Interviewer: What is the target, and where does the binder sit on it?

Designer: It is a phage tail assembly chaperone of the E, 41 or 14 family from Hyphomicrobiales, possibly a single domain of the protein. The site is a largely helical, hydrophobic patch with a polar, acidic rim. An 86-residue minibinder meets it with helices 3 and 4. All structures and binding effects here are predictions, and nothing is measured.

Interviewer: The target sequence is: MKKQIVTLASPITINGKDVNEITLVREPIGRELGNFTPFDVAEGNIKALAYVLPKICSPHLPSTAIKDMSTGNIMAMTAGFNRFFDGLEPDGLVKTVETNPSQTTTSTTSPSQSDQKA

The starting binder is: LEALFERLLRILRRLDPALGRWVAGWRPRFLPPGGSPANERFIASGIRFGQSAERKVASLSSERAKERARRRYARRVRRFVEWWFQ

Co-folded model of the target and the binder:
């Protein structure tokens, strides 16, 4: 029961309200992919995203809302989907030597690796 | 179906030989008796993904970046195969 919280690059309007976050409440199951495969979704194929994401989004997004997303929001949603599978690395910490992440103090590039908490 | 699977394996071996061997171990699940249209779609899209991954790796400027990308792509394929057959 894993959720993925997607922070949108720019707000979208749902039912008259601005939304900055979409939650993917679970991994999709096989029949929810229709004729698409995980590779299609992972590559950011808009047809695949528009088919699959409405089935697992909260708040609900119709396929048209996904097709109308900005490139930045599409990338954010795609990254959220991919996180369902990225966090399943055998040890998940193969790169734990990032205890001193290579954040070379450049002007506060804080979100350099979606893992802000590091 | 089998020809597509062999093409997929060739591409995956180029990205990461261990990945290719690991995926080859799933052959009975990819090639059930009577075939599988769903597996055919998975394999075909995997081939396209692998070809795109090779192009992206080739476009990277350093060998370190290429290696990181190859590992990321290989991990993703591994997870997708496990998910697909669970």
């Amino acid at each position: 029961m894993k959720k993925q919280i997607v922070t949108l690059a720019s707000p979208i309007t749902i039912n008259g309200k601005d939304v900055n976050e979409i939650t993917l409440v679970r991994e999709p199951i096989g029949r929810e992919l229709g004729n698409f495969t995980p590779f299609d979704v992972a590559e950011g194929n808009i047809k695949a995203l528009a088919y699959v994401l409405p089935k697992i989004c909260s708040p609900h997004l119709p396929s048209t809302a996904i097709k109308d997303m900005s490139t930045g929001n599409i990338m954010a949603m795609t990254a959220g989907f991919n996180r369902f599978f990225d966090g399943l690395e055998p040890d998940g910490l193969v790169k734990t030597v990032e205890t001193n992440p290579s954040q070379t103090t450049t002007s506060t590039t804080s979100p350099s690796q979606s893992d802000q908490k590091a | 179906l089998e020809a597509l699977f062999e093409r997929l394996l060739r591409i995956l071996r180029r990205l990461d030989p261990a990945l290719g061997r690991w995926v080859a171990g799933w052959r009975p699940r990819f090639l059930p008796p009577g075939g599988s249209p769903a597996n055919e779609r998975f394999i075909a899209s995997g081939i396209r993904f692998g070809q795109s991954a090779e192009r992206k790796v080739a476009s990277l400027s350093s060998e370190r970046a290429k290696e990181r990308a190859r590992r990321r792509y290989a991990r993703r394929v591994r997870r997708f195969v496990e998910w697909w057959f669970q």

What happens with glycine 46 to arginine, arginine 75 to leucine and tryptophan 83 to histidine in the binder?

Designer: Predicted affinity decreases sharply. In the starting design, Gly46 grazes the target's Phe39, Arg75 forms a salt bridge with its Glu89, and Trp83 covers its Ile29, Gly30, Leu33, Pro38 and Phe85. The variant has no reliable placement on the target, and the loss cannot be assigned to any one replacement.

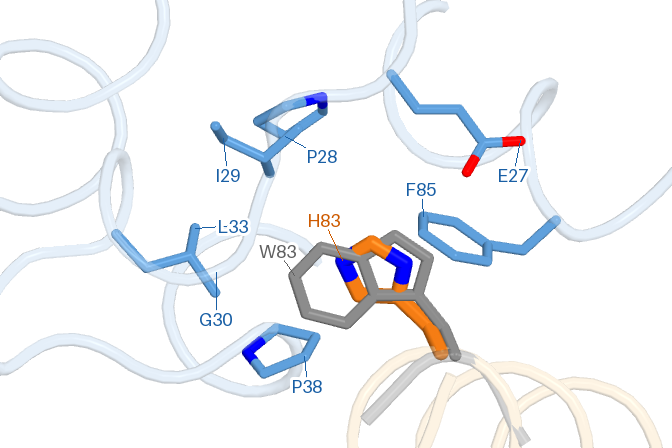
Tryptophan 83 to histidine is overlaid on the earlier pose near target Ile29, Leu33, Pro38 and Phe85, with the old side chain gray, the new one orange and target residues blue. These views use one predicted model apiece and draw its polar contacts as dashes; the text counts only contacts that most of the models share.

Interviewer: What about glycine 46 to tyrosine alone?

Designer: There is a large decrease in predicted affinity. Gly46, on binder helix 3, only just reaches target Phe39, and with tyrosine the binding mode becomes uncertain. Glycine has no side chain, so it may allow a close approach that a bulky ring obstructs.

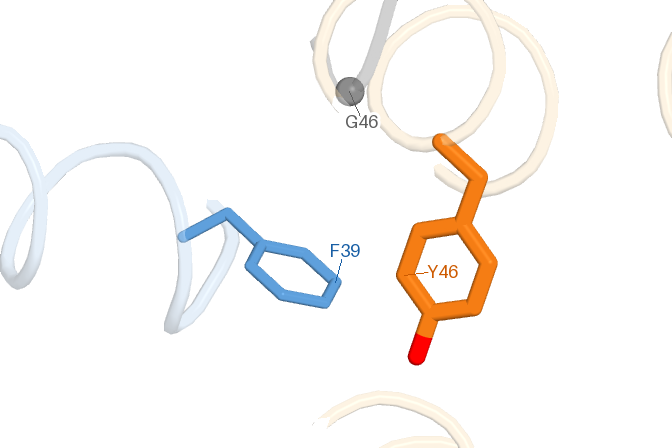
Glycine 46 to tyrosine is shown beside target Phe39.

Interviewer: And arginine 75 to valine?

Designer: Predicted affinity is essentially unchanged. This helix 4 position trades its salt bridge with target Glu89 for a nonpolar contact with target Leu88. The two may be worth about the same, or neither may matter much. The starting binder remains the best design so far.

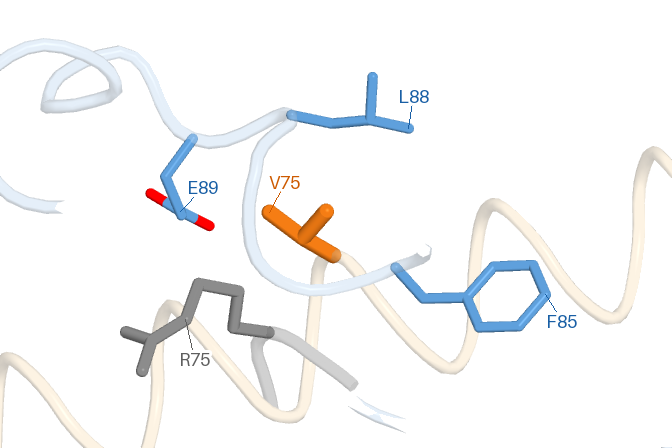
Arginine 75 to valine appears with target Phe85, Leu88 and Glu89.

Interviewer: How does a variant fare with arginine 41 to threonine, arginine 71 to leucine and arginine 79 to methionine?

Designer: Its predicted affinity decreases. Beforehand, binder Arg41 hydrogen-bonds to the backbone of target Asn35, binder Arg79 rests against target Phe85, and binder Arg71 has no consistent partner. Threonine may be too short to keep that bond, but the variant cannot be placed with confidence, so the cause stays open.

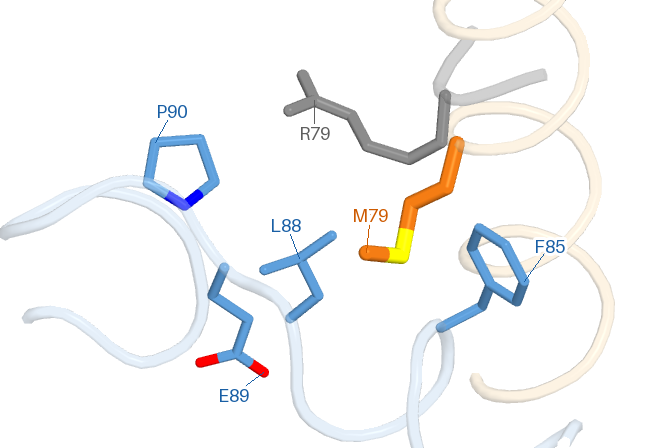
Arginine 79 to methionine is drawn with target Phe85, Leu88, Glu89 and Pro90.

Interviewer: What does tryptophan 83 to tyrosine do?

Designer: Predicted affinity increases, making this the best design so far. The binder shifts, and tyrosine keeps tryptophan's contacts with target Leu33, Pro38 and Phe85, while leaning on target Pro28 in place of Ile29 and Gly30. It also hydrogen-bonds to the target backbone at Pro28 and Ile29. The likely advantage is a ring for the hydrophobic patch combined with a hydroxyl for the backbone at its edge.

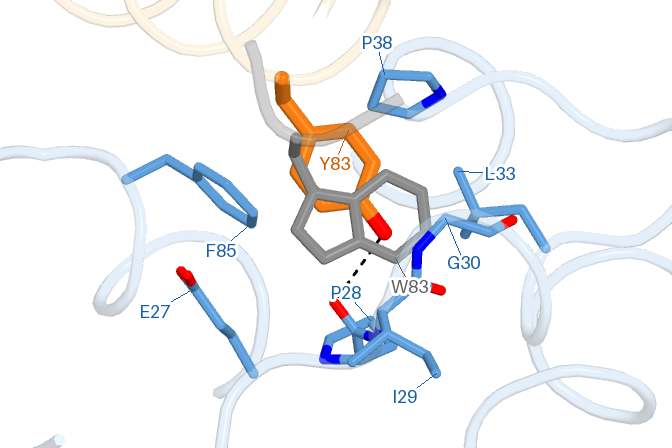
Tryptophan 83 to tyrosine is shown among target Pro28, Ile29, Leu33, Pro38 and Phe85.

Interviewer: With Tyr83 carried forward, what about phenylalanine 49 to leucine?

Designer: Predicted affinity decreases steeply. Phe49, on binder helix 3, lies against target Phe39, and with leucine no convincing complex emerges. Leucine is also hydrophobic, which suggests that the reach or flat face of the aromatic ring matters here.

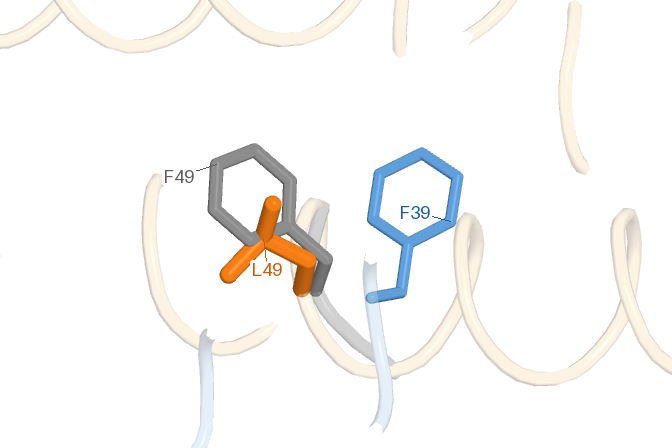
Phenylalanine 49 to leucine is overlaid on the earlier pose beside target Phe39.

Interviewer: What comes of arginine 76 to methionine, phenylalanine 80 to glutamine and tyrosine 83 to phenylalanine?

Designer: Together they decrease predicted affinity. Methionine touches target Asn82, Phe85 and Asp86 but loses arginine's salt bridge to that aspartate. Glutamine gives up contact with target Ala42 and hydrogen-bonds to the backbone of target Phe39. Phenylalanine still covers the patch, without tyrosine's backbone bonds. As the binder shifts, its Phe49 reaches target Ala42 and its Arg79 bonds to the backbone of target Phe84. The missing hydroxyl, or a polar glutamine among hydrophobic neighbours, could outweigh these gains.

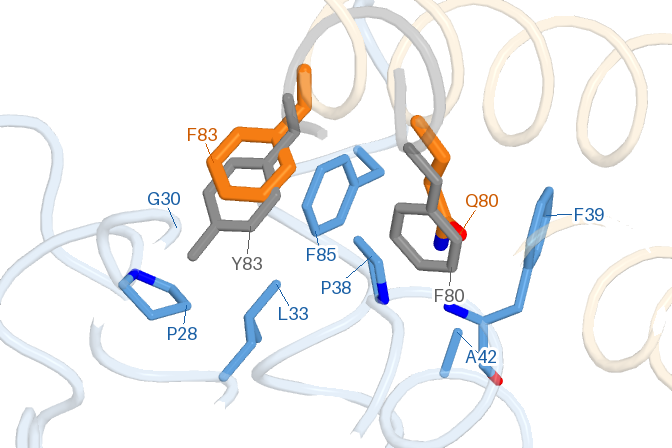
Tyrosine 83 to phenylalanine and phenylalanine 80 to glutamine appear with target Pro28, Pro38, Phe39, Ala42 and Phe85.

Interviewer: And glycine 46 to valine?

Designer: Predicted affinity decreases. Valine presses on target Phe39, which glycine only brushes, but the binder moves and its Val77 loses that same ring. Binder Arg76 also swaps packing against target Asn82 for a hydrogen bond. Adding bulk at one spot seems to disturb the fit elsewhere.

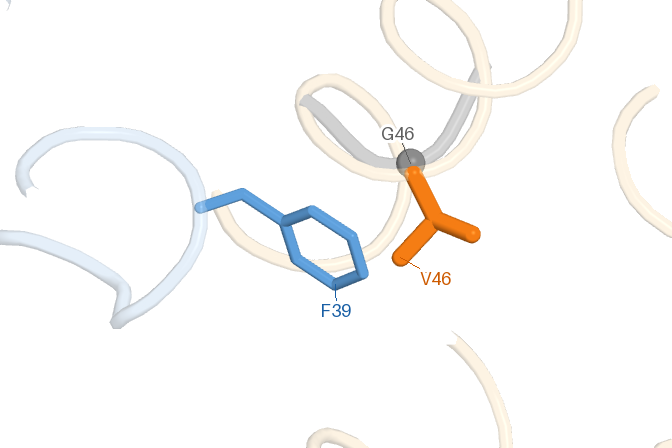
Glycine 46 to valine is shown by target Phe39, with the old binder overlaid on the new pose.

Interviewer: What if phenylalanine 49 to leucine is paired with arginine 75 to aspartate?

Designer: A large decrease in predicted affinity follows. In the best design so far, Phe49 meets target Phe39 and Arg75 hydrogen-bonds to the backbone of target Asp86. The variant has no dependable pose. Aspartate might be repelled by the acidic rim, but the leucine replacement causes a large loss on its own, so aspartate's share is unknown.

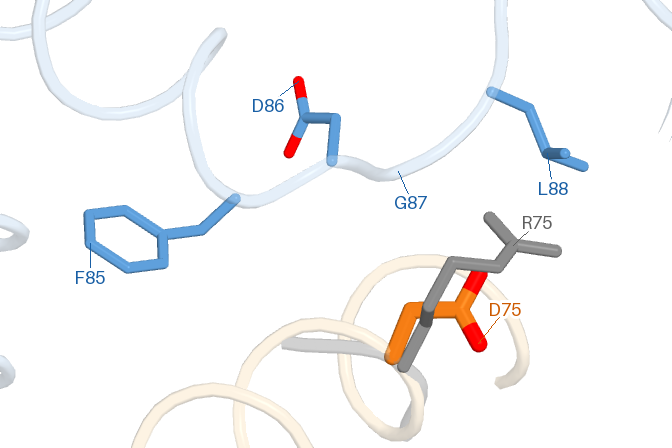
Arginine 75 to aspartate is overlaid on the earlier pose near target Phe85, Asp86, Gly87 and Leu88.

Interviewer: How about phenylalanine 49 to isoleucine with tyrosine 83 to phenylalanine?

Designer: Predicted affinity again decreases greatly. The binder loses both a ring facing target Phe39 and the hydroxyl facing the target backbone at Pro28 and Ile29. Either could matter, and the modelled complex is too uncertain to show new contacts.

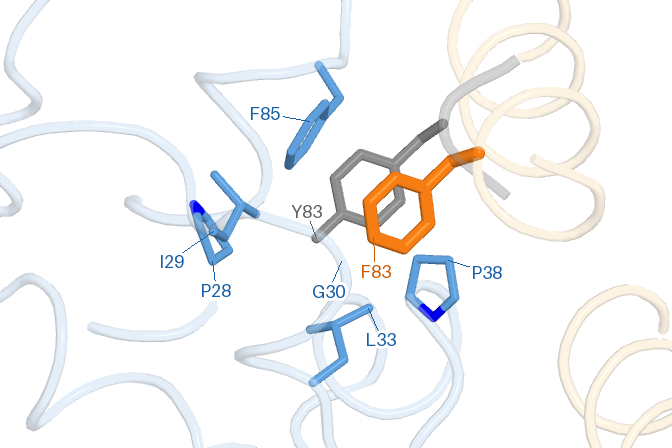
Tyrosine 83 to phenylalanine is drawn with target Pro28, Ile29, Leu33, Pro38 and Phe85.

Interviewer: What happens with arginine 76 to isoleucine, arginine 79 to asparagine and phenylalanine 80 to leucine?

Designer: Predicted affinity increases, and all three helix 4 replacements enter the best design so far. Isoleucine gives up the salt bridge to target Asp86 and sits against target Asn82, Phe85 and Asp86. Asparagine loses a salt bridge to target Glu27, but stays on target Phe85 and hydrogen-bonds to its backbone. Leucine keeps target Pro38, Phe39 and Phe85 while releasing Ala42.

The binder also resettles, bringing its Phe49 onto target Ala42 and Glu43, and its Arg72 into a salt bridge with target Asp86. Smaller side chains may let the helices seat better, though no single replacement can take the credit.

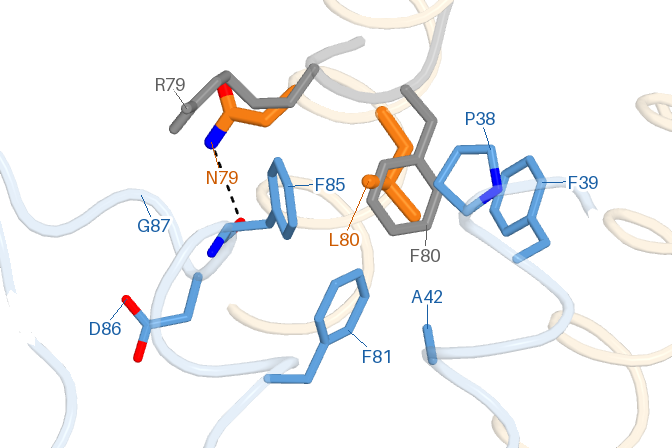
Phenylalanine 80 to leucine and arginine 79 to asparagine appear with target Pro38, Phe39, Ala42, Phe85 and Asp86.

Interviewer: From there, what about serine 45 to glutamate, isoleucine 76 to valine and tyrosine 83 to arginine?

Designer: This variant sharply decreases predicted affinity, and its position on the target is unresolved. Before the change, serine hydrogen-bonds to target Thr37, isoleucine lies on target Asn82, Phe85 and Asp86, and tyrosine bonds to the backbone of target Pro28 while touching Pro38 and Phe85. Glutamate may crowd the threonine, and arginine brings charge to a hydrophobic patch, but these effects cannot be separated.

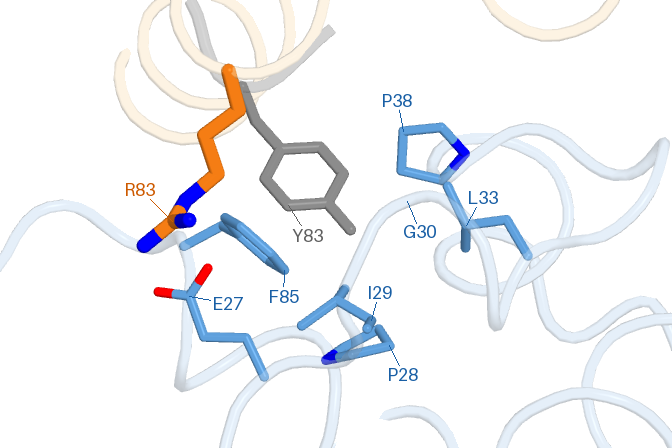
Tyrosine 83 to arginine is overlaid on the earlier pose near target Pro28, Leu33, Pro38 and Phe85.

Interviewer: And arginine 41 to lysine with arginine 48 to leucine?

Designer: Predicted affinity decreases. The pose shifts, and lysine merely skims target Asn35 and Thr37, without arginine's hydrogen bond to the Asn35 backbone. Leucine loses the salt bridges to target Asp40 and Glu43, hardly reaching the latter. Losing these polar links from helix 3 probably explains the result, although their separate values are unknown.

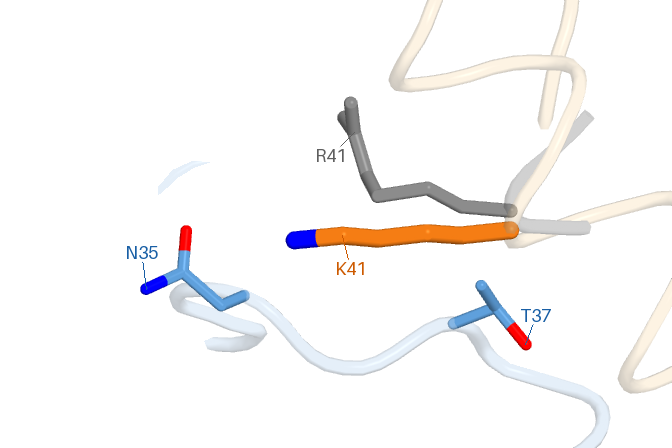
Arginine 41 to lysine is shown with target Asn35 and Thr37.

Interviewer: What about arginine 72 to glutamine with tyrosine 83 to tryptophan?

Designer: The pair decreases predicted affinity. Glutamine still touches target Asp86, but a hydrogen bond replaces the salt bridge. In a shifted pose, tryptophan bonds to target Glu27 and adds contact with target Ile29, Gly30 and Leu33, while the bond to the Pro28 backbone disappears. That fits the earlier preference for tyrosine, though the lost charge may contribute too.

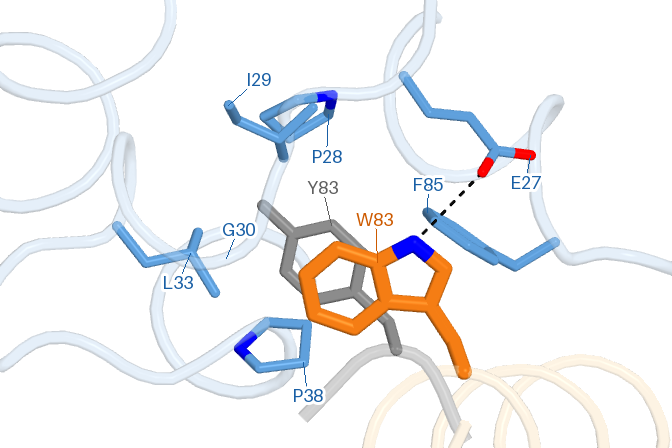
Tyrosine 83 to tryptophan appears among target Glu27, Pro28, Ile29, Leu33, Pro38 and Phe85.

Interviewer: How does glycine 46 to methionine fare?

Designer: Predicted affinity decreases. Methionine makes fuller contact with target Phe39 than glycine does, so the contacts alone do not explain the loss. Taken with tyrosine and valine, it suggests that even a flexible side chain is hard to accommodate here.

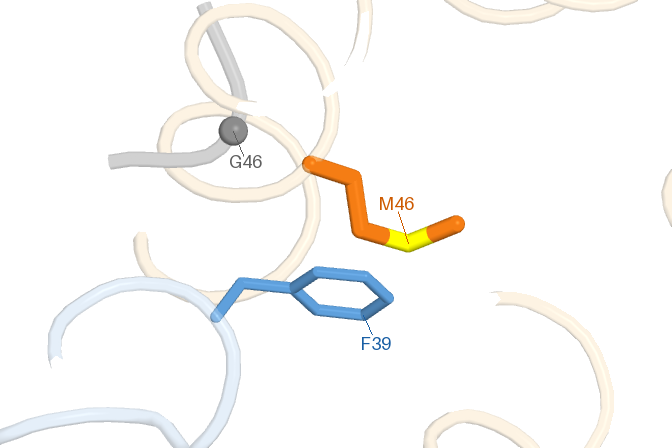
Glycine 46 to methionine is drawn beside target Phe39.

Interviewer: And leucine 1 to serine with phenylalanine 42 to leucine?

Designer: Predicted affinity increases greatly, and both replacements are kept. Binder position 1, in a loop, has no lasting target contact before or after. On helix 3, Leu42 meets the same target residues as phenylalanine, namely Thr37, Pro38 and Phe39, while the pose shifts. Unchanged partners do not explain the gain. The smaller leucine may fit more snugly, but its effect is not isolated from the serine's.

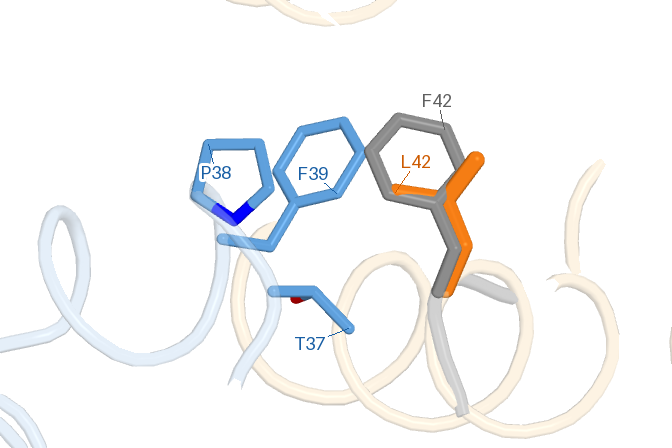
Phenylalanine 42 to leucine is shown with target Thr37, Pro38 and Phe39, with the old binder overlaid on the new pose.

Interviewer: Which design is best overall?

Designer: That last variant, with a confidently modelled interface and predicted affinity far above the start. It carries leucine 1 to serine, phenylalanine 42 to leucine, arginine 76 to isoleucine, arginine 79 to asparagine, phenylalanine 80 to leucine and tryptophan 83 to tyrosine.

Its sequence is: SEALFERLLRILRRLDPALGRWVAGWRPRFLPPGGSPANERLIASGIRFGQSAERKVASLSSERAKERARRRYARIVRNLVEYWFQ

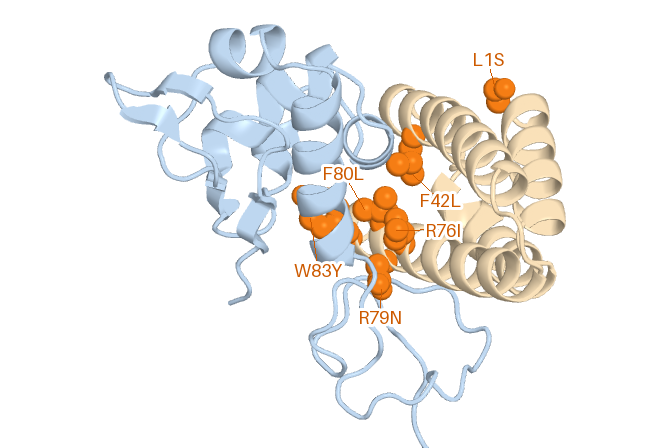
The whole final complex shows the target in pale blue and the binder in pale orange, with side chains that differ from the start as orange spheres.

Interviewer: So what does this target want from a binder?

Designer: The predictions favor well-fitted hydrophobic cover over the target's Pro38, Phe39 and Phe85. The binder supplies it with aliphatic Leu42, Ile76, Val77 and Leu80 and aromatic Phe49, Tyr83 and Trp84. Single replacements give the clearest preferences: an aromatic ring at binder position 49, glycine at 46, and tyrosine at 83, where it can both pack and bond to the target backbone.

Around the rim, the favored design uses Arg41, Arg75 and Asn79 to hydrogen-bond to the target backbone, and a small Ser45 against target Thr37. Its Arg48 pairs with target Asp40 and Glu43, and its Arg72 with target Asp86. These choices are less certain, as are the aliphatic ones, because the evidence mostly comes from combined replacements, and position 75 tolerates valine in the starting design.

The predictions argue against bulk at binder position 46 and against leucine in place of the ring at 49. More tentatively, they disfavor charge at 45 or 83 and stripping the arginines from 41 and 48. Throughout, they favor how the two helices fit together on the target over how much any one side chain touches.